# Designing a minibinder against phenylacetic acid degradation protein B

The target is the bacterial protein phenylacetic acid degradation B, or possibly one domain of it.

Target sequence: MAGGNAENKIYEVFARRKYEDSLTHIGNVTAPDDELAAVYARSIYDEWTWLEMVVVPRQSLIPVIEPA

The site is built mostly from strands. It combines nonpolar residues, including Phe14, Leu23, Val56 and the stretch from Leu61 to Ile65, with polar and charged ones such as Ser22, Thr24, Glu52, Arg58 and Glu66.

The starting binder has 93 residues: SLSEEERRERIERILEETLGNEEKLKKLLESLGIKDLDYPKDVSINEFILSNSDSGEVRMTVKGKNYSLYWFAEEEDNRVEVYFFLREREPSN

Modelled complex:
């Protein structure tokens, strides 16, 4: 969903090459919405034929951070 | 500018402390959307999978459903951050 002034978000990209593989974090993309994030991810990370590729907004992830 | 060994040790410590501590794992799963969790009765960790040095998957059963807890690690300013997301696995047909 795009707002009136589209704001870019970071999406983390996970993918696997084979059915028996686990999804692996391969990088990130910056995009204004989920649909464009998926398009950008497939365009940028096109070195392999991926069986599955998932984009996840970083804001949906829960961080655990070492204390300062 | 952690060495590779230092980064790996910190990732392992974060994972052990988070996944091996009842209250921390409960809090994490609740933050990821699991409601009314009665740990430890409701949670069974089934498998740990390393995808590479900075990414992996923990397969678990939570309240009778199969989940994958994916994680990846990132270094920022000599601190390690581990990010988690939870994805329910569908039974295969």
């Amino acid at each position: 969903m795009a707002g009136g002034n589209a704001e870019n978000k970071i999406y983390e990209v996970f993918a696997r090459r084979k059915y028996e593989d686990s999804l692996t974090h391969i990088g990130n993309v910056t995009a204004p919405d989920d649909e464009l994030a998926a398009v950008y991810a497939r365009s940028i990370y096109d070195e392999w034929t991926w069986l599955e590729m998932v984009v996840v907004p970083r804001q949906s992830l829960i961080p655990v951070i070492e204390p300062a | 500018s952690l060495s590779e060994e230092e980064r790996r040790e910190r990732i392992e410590r974060i994972l052990e402390e988070t996944l091996g501590n009842e209250e921390k794992l409960k809090k994490l799963l609740e933050s990821l959307g699991i409601k009314d969790l009665d740990y430890p009765k409701d949670v069974s960790i089934n498998e740990f999978i390393l995808s590479n040095s900075d990414s992996g998957e923990v397969r678990m059963t939570v309240k009778g459903k199969n989940y994958s807890l994916y994680w990846f690690a990132e270094e920022e300013d000599n601190r390690v951050e581990v990010y988690f997301f939870l994805r329910e696995r569908e039974p295969s047909n």

Two binder helices and four strands meet the site, with strand 4 pairing along the backbone of target Ile62, Val64 and Glu66. All structures and outcomes described here are computed predictions, and none comes from an experiment. Each mutant is made from, and compared with, the reference, meaning the best design so far. Substitutions are always in the binder.

1. Arg10Tyr, Glu57Leu and Phe84Tyr together rank far lower than the starting design. In the reference, Arg10 on helix 1 forms a salt bridge with target Glu66, Glu57 on strand 2 hydrogen-bonds to target Ser22, and Phe84 on strand 4 rests against target Val64. The mutant cannot be placed reliably, so the loss of polar contacts is only a possible cause.

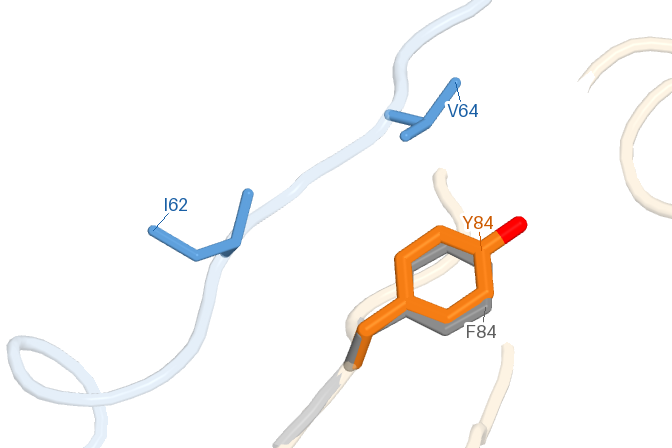
Phe84Tyr overlaid on the reference pose, with the old side chain gray, the new one orange, and target Ile62 and Val64 blue. In every panel, a dashed line is a polar contact in that particular model; some don't hold up in repeat predictions, and the text doesn't count them.

2. Ser51Thr is predicted to be tolerated. This strand 1 position keeps its hydroxyl and its hydrogen bond to target Thr24. Its bond to the backbone of target Leu23 disappears, as does one from binder Ser55 to target His25, suggesting that both are dispensable. The reference is unchanged.

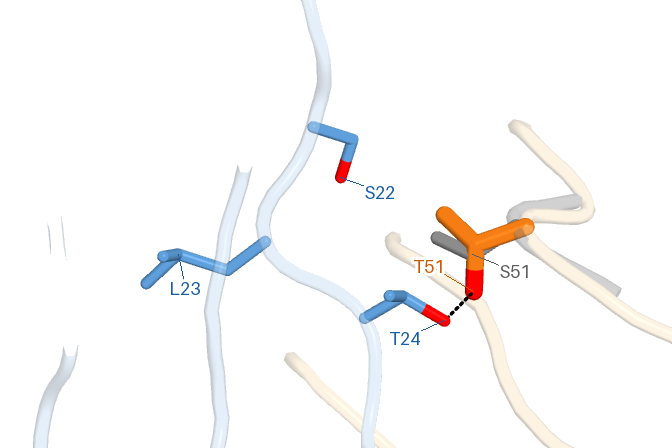
Ser51Thr beside target Ser22, Leu23 and Thr24.

3. Val80Asn leaves predicted binding about the same. The backbone bonds from strand 4 to target Glu66 persist, and the new amide adds a hydrogen bond to that residue. Such a bond may merely replace one to water. The substitution is not kept.

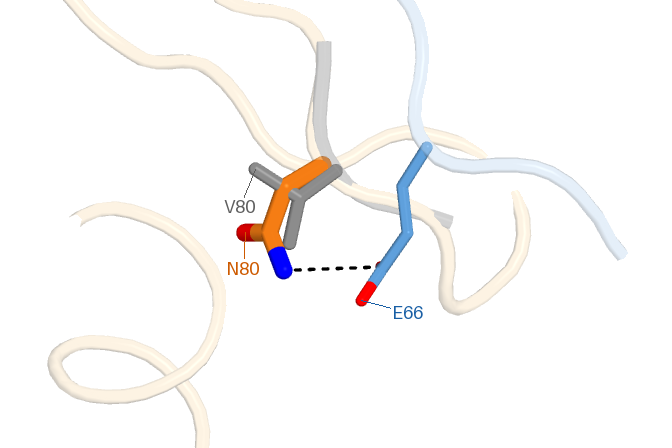
Val80Asn beside target Glu66.

4. With Ser51Glu, Asn78Leu and Arg79Asn, predicted binding is reduced. Ser51 normally hydrogen-bonds to target Leu23 and Thr24, while Arg79 on strand 4 bonds to the backbone of target Glu66, which the binder's loop residue Asn78 only grazes. Glutamate may fit poorly in serine's place, but the mutant's position is uncertain and the cause unresolved.

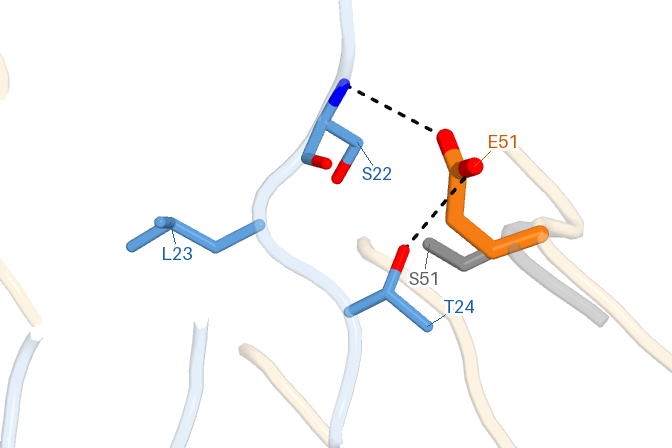
Ser51Glu near target Ser22, Leu23 and Thr24.

5. Ser31Trp is predicted to weaken binding. The small serine on helix 2 lies against target Ile62, and no dependable complex emerges with tryptophan. There is probably too little room for an indole ring.

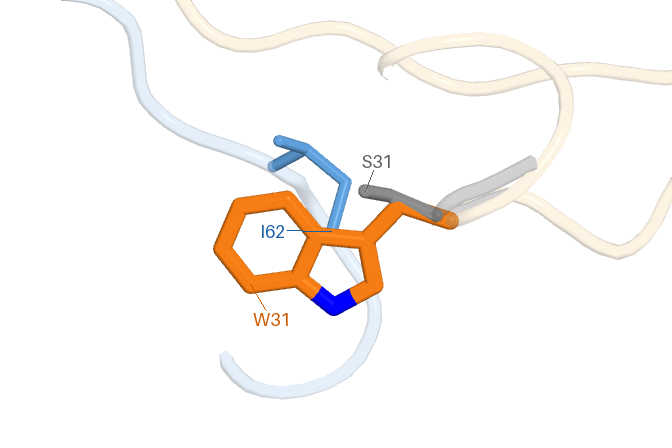
Ser31Trp next to target Ile62.

6. The mutant carrying Glu57Asp, Tyr70Ser and Phe84Met ranks lower. It shortens the acid that reaches target Ser22 and removes two rings, one on strand 3 against target Leu23 and one against target Val64. Any of these could matter, and the new contacts cannot be established.

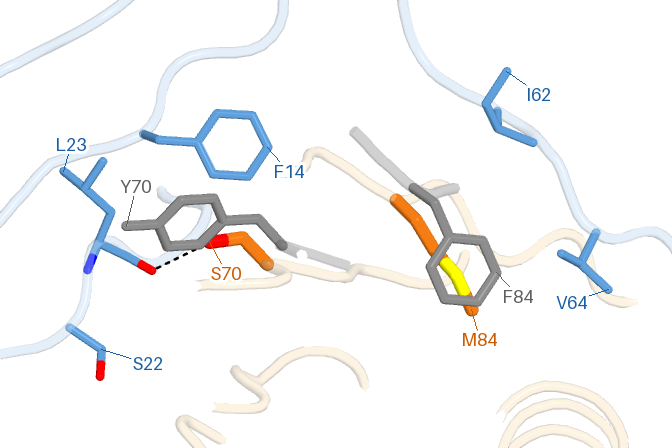
Phe84Met and Tyr70Ser with target Phe14, Leu23, Ile62 and Val64.

7. Glu57Ile, Arg79Lys and Phe85Tyr are together predicted to be severely damaging. In the reference, Arg79 bonds to target Glu66, and Phe85 on strand 4 covers target Phe14, Val56 and Leu61. Isoleucine cannot reproduce the hydrogen bond from Glu57 to target Ser22, a plausible cause, although there is no trustworthy complex to confirm it.

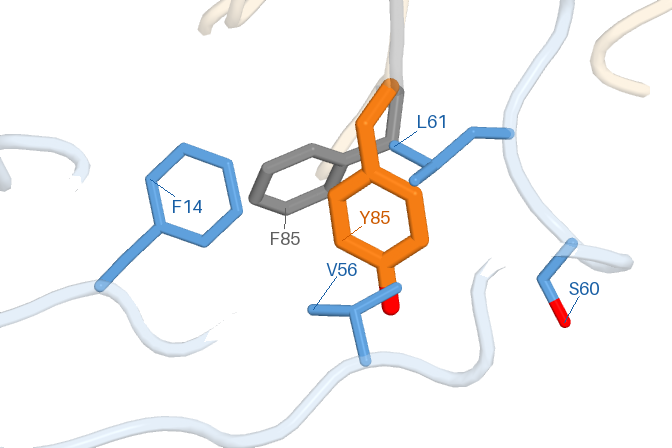
Phe85Tyr overlaid on the reference pose, with target Phe14, Val56, Ser60 and Leu61.

8. Leu28Ile ranks level with the reference and is not adopted. Both isomers reach from helix 2 to target Ile62, so this nonpolar contact seems indifferent to where the side chain branches.

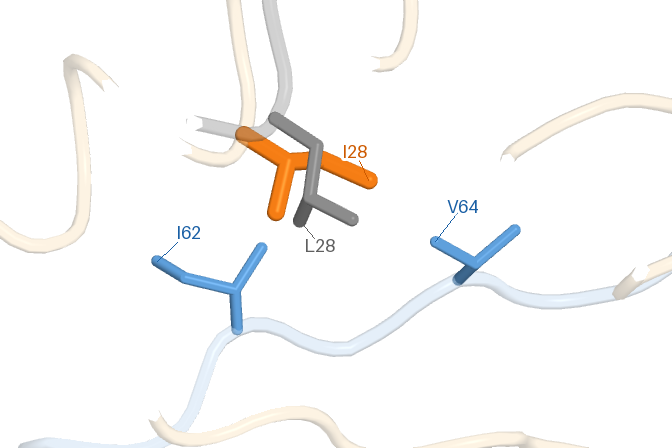
Leu28Ile with target Ile62 and Val64.

9. Combining Glu57Leu, Phe85Ala and Arg87Glu sharply reduces predicted binding. The side chain that bonds to target Ser22 is replaced, the ring over target Phe14, Val56 and Leu61 is removed, and an acid takes the place of the strand 4 arginine paired with target Glu52. Each looks unfavorable, but the mutant has no reliable placement and the effects cannot be separated.

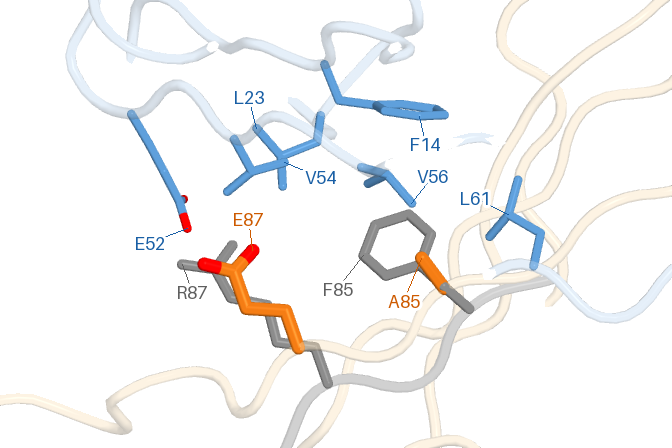
Phe85Ala and Arg87Glu with target Phe14, Glu52, Val56 and Leu61.

10. Tyr83Phe is predicted to strengthen binding and becomes the reference. This strand 4 ring still lies against target Arg58, Leu61 and Pro63, a largely nonpolar setting that may suit it better without the hydroxyl. Nearby, binder Arg79 gains contact with target Ile65 and Glu66, and binder Glu81 with target Pro63, although binder Arg13 loses its salt bridge to target Glu66.

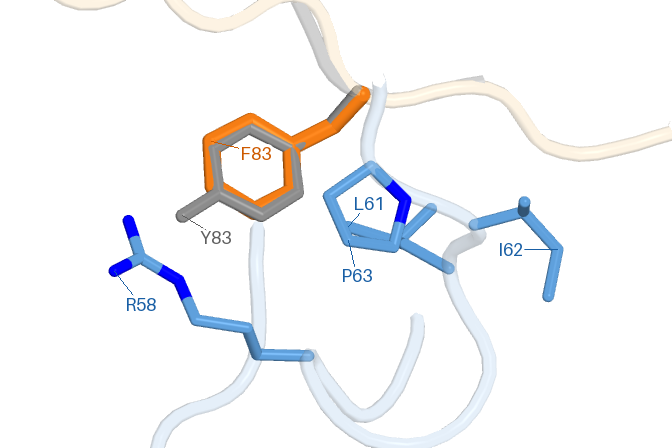
Tyr83Phe among target Arg58, Leu61, Ile62 and Pro63.

11. Phe72Ala, Glu81Arg and Phe83Trp rank far lower as a set. Phe72 on strand 3 normally touches target Glu12, Phe14, His25 and Leu61, and Glu81 lies along target Pro63 and Ile65. Alanine may leave a cavity, and tryptophan may crowd target Leu61 and Pro63, but the mutant's arrangement is too uncertain to tell.

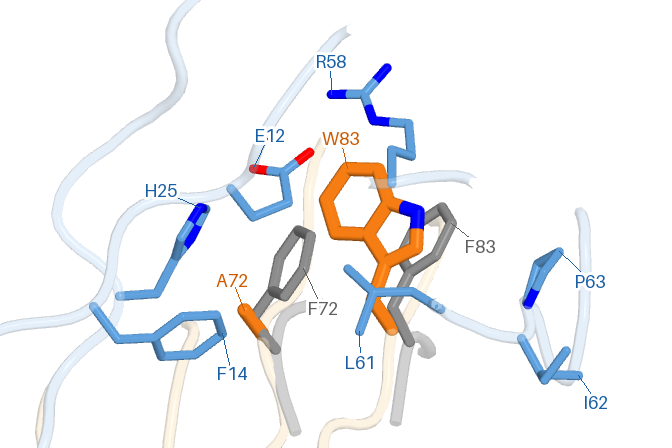
Phe83Trp and Phe72Ala with target Phe14, His25, Arg58, Leu61 and Pro63.

12. Ile14Val, Ser51Thr and Phe85Tyr are jointly predicted to be advantageous, and all are carried forward. Val14 on helix 1 still meets target Val64 and Glu66, and Tyr85 still covers target Phe14, Val56 and Leu61. Thr51 stays against target Thr24, with the same bonds lost as in mutant 2. These contacts do not explain the gain, but tyrosine now seems an unlikely sole cause of the decline in mutant 7.

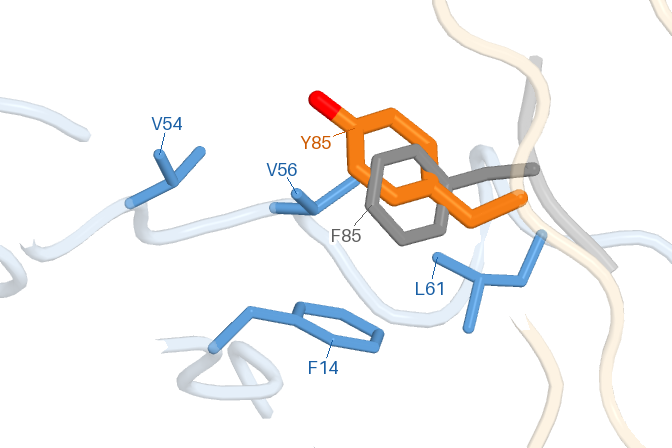
Phe85Tyr with target Phe14, Val54, Val56 and Leu61.

13. With Tyr85Met, predicted binding is essentially unchanged, and tyrosine stays. Methionine reaches target Phe14 and Val56 but not Leu61, and binder Arg79 loses its bond to target Glu66. A sizable nonpolar chain can apparently stand in for the ring.

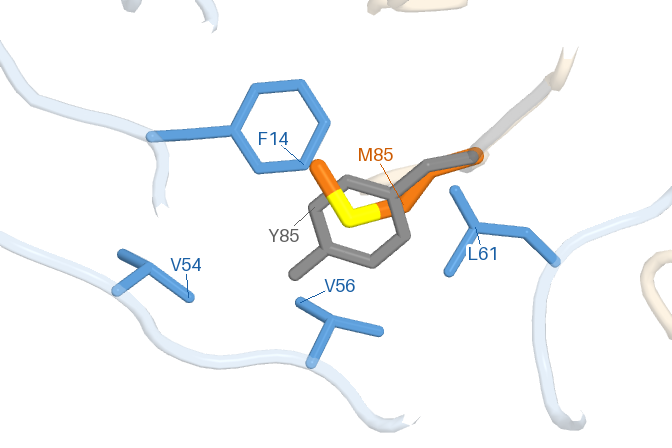
Tyr85Met with target Phe14, Val54, Val56 and Leu61.

14. Glu57Lys is predicted to weaken binding greatly. A positive amine replaces the carboxylate that accepts a hydrogen bond from target Ser22, and the binder no longer has a well-defined position. Every earlier mutant lacking Glu57 also ranks lower, suggesting that glutamate's chemistry, and perhaps its reach, matters here.

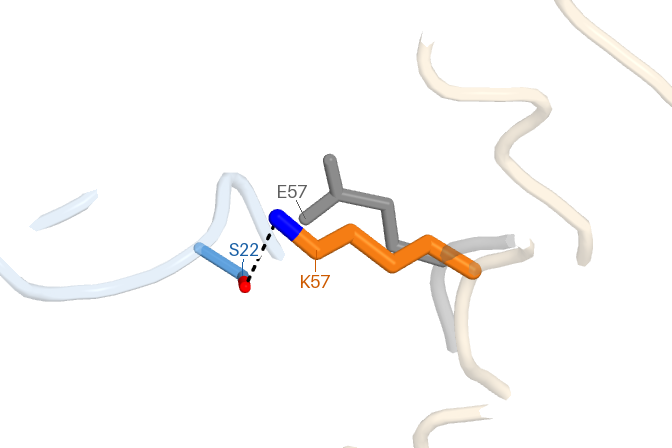
Glu57Lys beside target Ser22.

15. Tyr70Arg ranks far below the reference. The tyrosine ring lies against target Phe14 and Leu23, whereas arginine yields no credible complex. A flexible, charged side chain is probably a poor cover for this nonpolar patch.

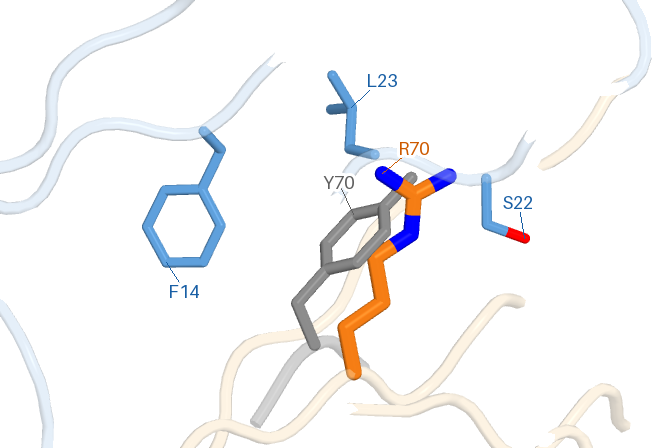
Tyr70Arg near target Phe14, Ser22 and Leu23.

16. With Arg7Leu, Glu17Asp, Ser31Gly and Arg87Met, predicted binding is improved, and all four enter the reference. Positions 7 and 17 on helix 1 make no lasting target contact before or after, and Gly31 only brushes target Ile62. Met87 trades the salt bridge to target Glu52 for slight contact with target Leu23 and Val54. Binder Tyr85 exchanges target Phe14 for Ser60, binder Val80 settles against target Glu66, and binder Arg89 nears the like-charged target Arg16. No single change clearly accounts for the gain.

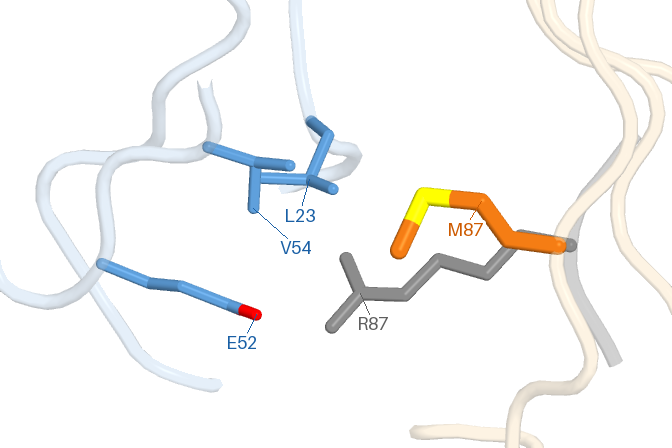
Arg87Met with target Leu23, Glu52 and Val54.

17. The combination of Glu5Lys, Val14Ile and Ser55Thr is predicted to be damaging. Position 5 on helix 1 stays off the interface, Ile14 keeps valine's partners, and Thr55 on strand 2 meets target His25 more fully than serine does. Binder Thr51 gains a bond to target Thr24, while binder Tyr85 and Arg89 lose contact with target Ser60 and Leu23, respectively. These mixed changes offer no clear explanation.

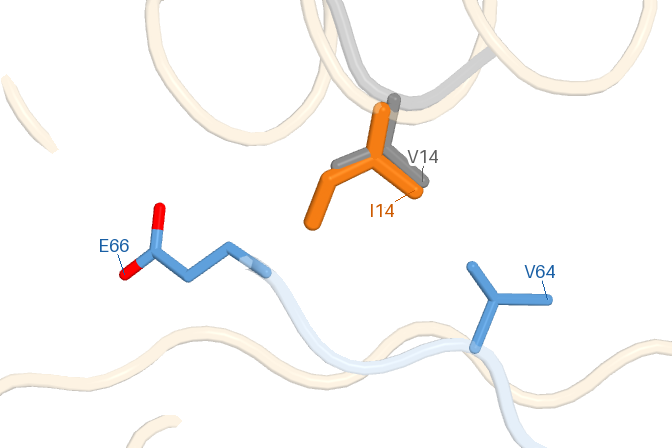
Val14Ile beside target Val64 and Glu66.

18. Val14Ile, Asn52Gly and Arg59Lys are predicted to be tolerated, but are not kept. Ile14 again meets target Val64 and Glu66, Gly52 on strand 1 gives up faint contact with target Thr24 and His25, and position 59 on strand 2 has no consistent partner. Binder Thr51 and Ser55 gain bonds to target Thr24, and binder Tyr85 again leaves target Ser60. Isoleucine alone therefore seems unlikely to explain mutant 17.

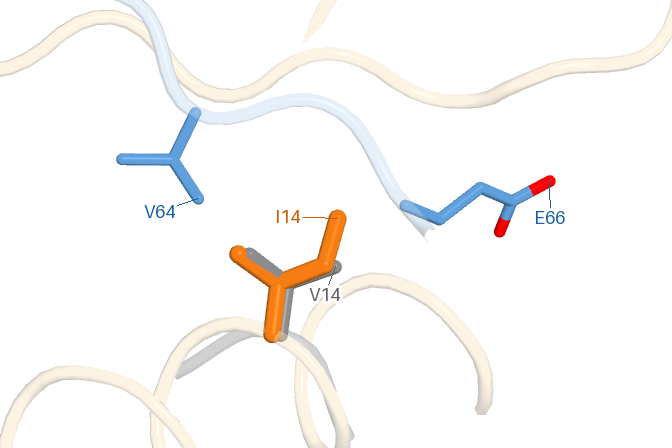
Val14Ile with target Val64 and Glu66.

19. Leu28Glu, Phe84Ala, Tyr85Arg and Arg89Asp greatly reduce predicted binding. Charged residues replace those facing target Ile62, Val56 and Leu61, the ring against target Val64 is removed, and the loop arginine paired with target Glu52 becomes an acid. Lost nonpolar contact and charge repulsion are both plausible causes, though the mutant cannot be positioned with confidence.

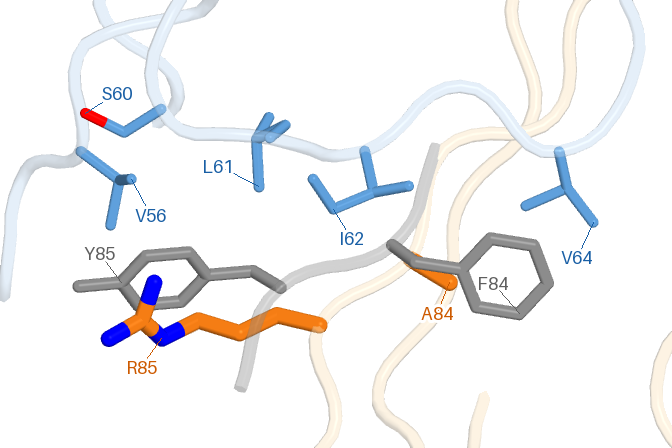
Tyr85Arg and Phe84Ala with target Val56, Leu61, Ile62 and Val64.

The best design is mutant 16, which ranks far higher than the start and has a confidently predicted interface. It carries Arg7Leu, Ile14Val, Glu17Asp, Ser31Gly, Ser51Thr, Tyr83Phe, Phe85Tyr and Arg87Met.

Final sequence: SLSEEELRERIERVLEDTLGNEEKLKKLLEGLGIKDLDYPKDVSINEFILTNSDSGEVRMTVKGKNYSLYWFAEEEDNRVEVFFYLMEREPSN

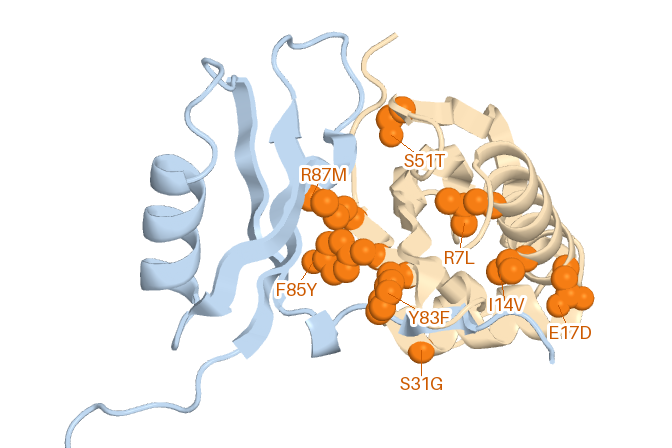
The final complex, with the target pale blue, the binder pale orange, and side chains that differ from the start as orange spheres.

The predictions favor a binder whose positions 80, 82 and 84 pair with the backbone of target Glu66, Val64 and Ile62, supported by nonpolar side chains. Aliphatic residues at binder positions 14, 28 and 32 join Phe84 in covering target Ile62 and Val64, while rings at 70 and 72 cover target Phe14, Leu23 and Leu61. Phenylalanine is preferred to tyrosine at binder position 83, the only gain traced to a single substitution, and position 85 accepts phenylalanine, tyrosine or methionine.

Among polar contacts, the predictions most clearly favor binder Glu57 facing target Ser22. Salt bridges to target Glu52, Arg58 and Glu66 are present in the best design, but none is tested alone. The changes to avoid are bulk at binder position 31, a positive charge at 57 or 70 and, on the weaker evidence of combined substitutions, small or charged residues in place of the other interface rings.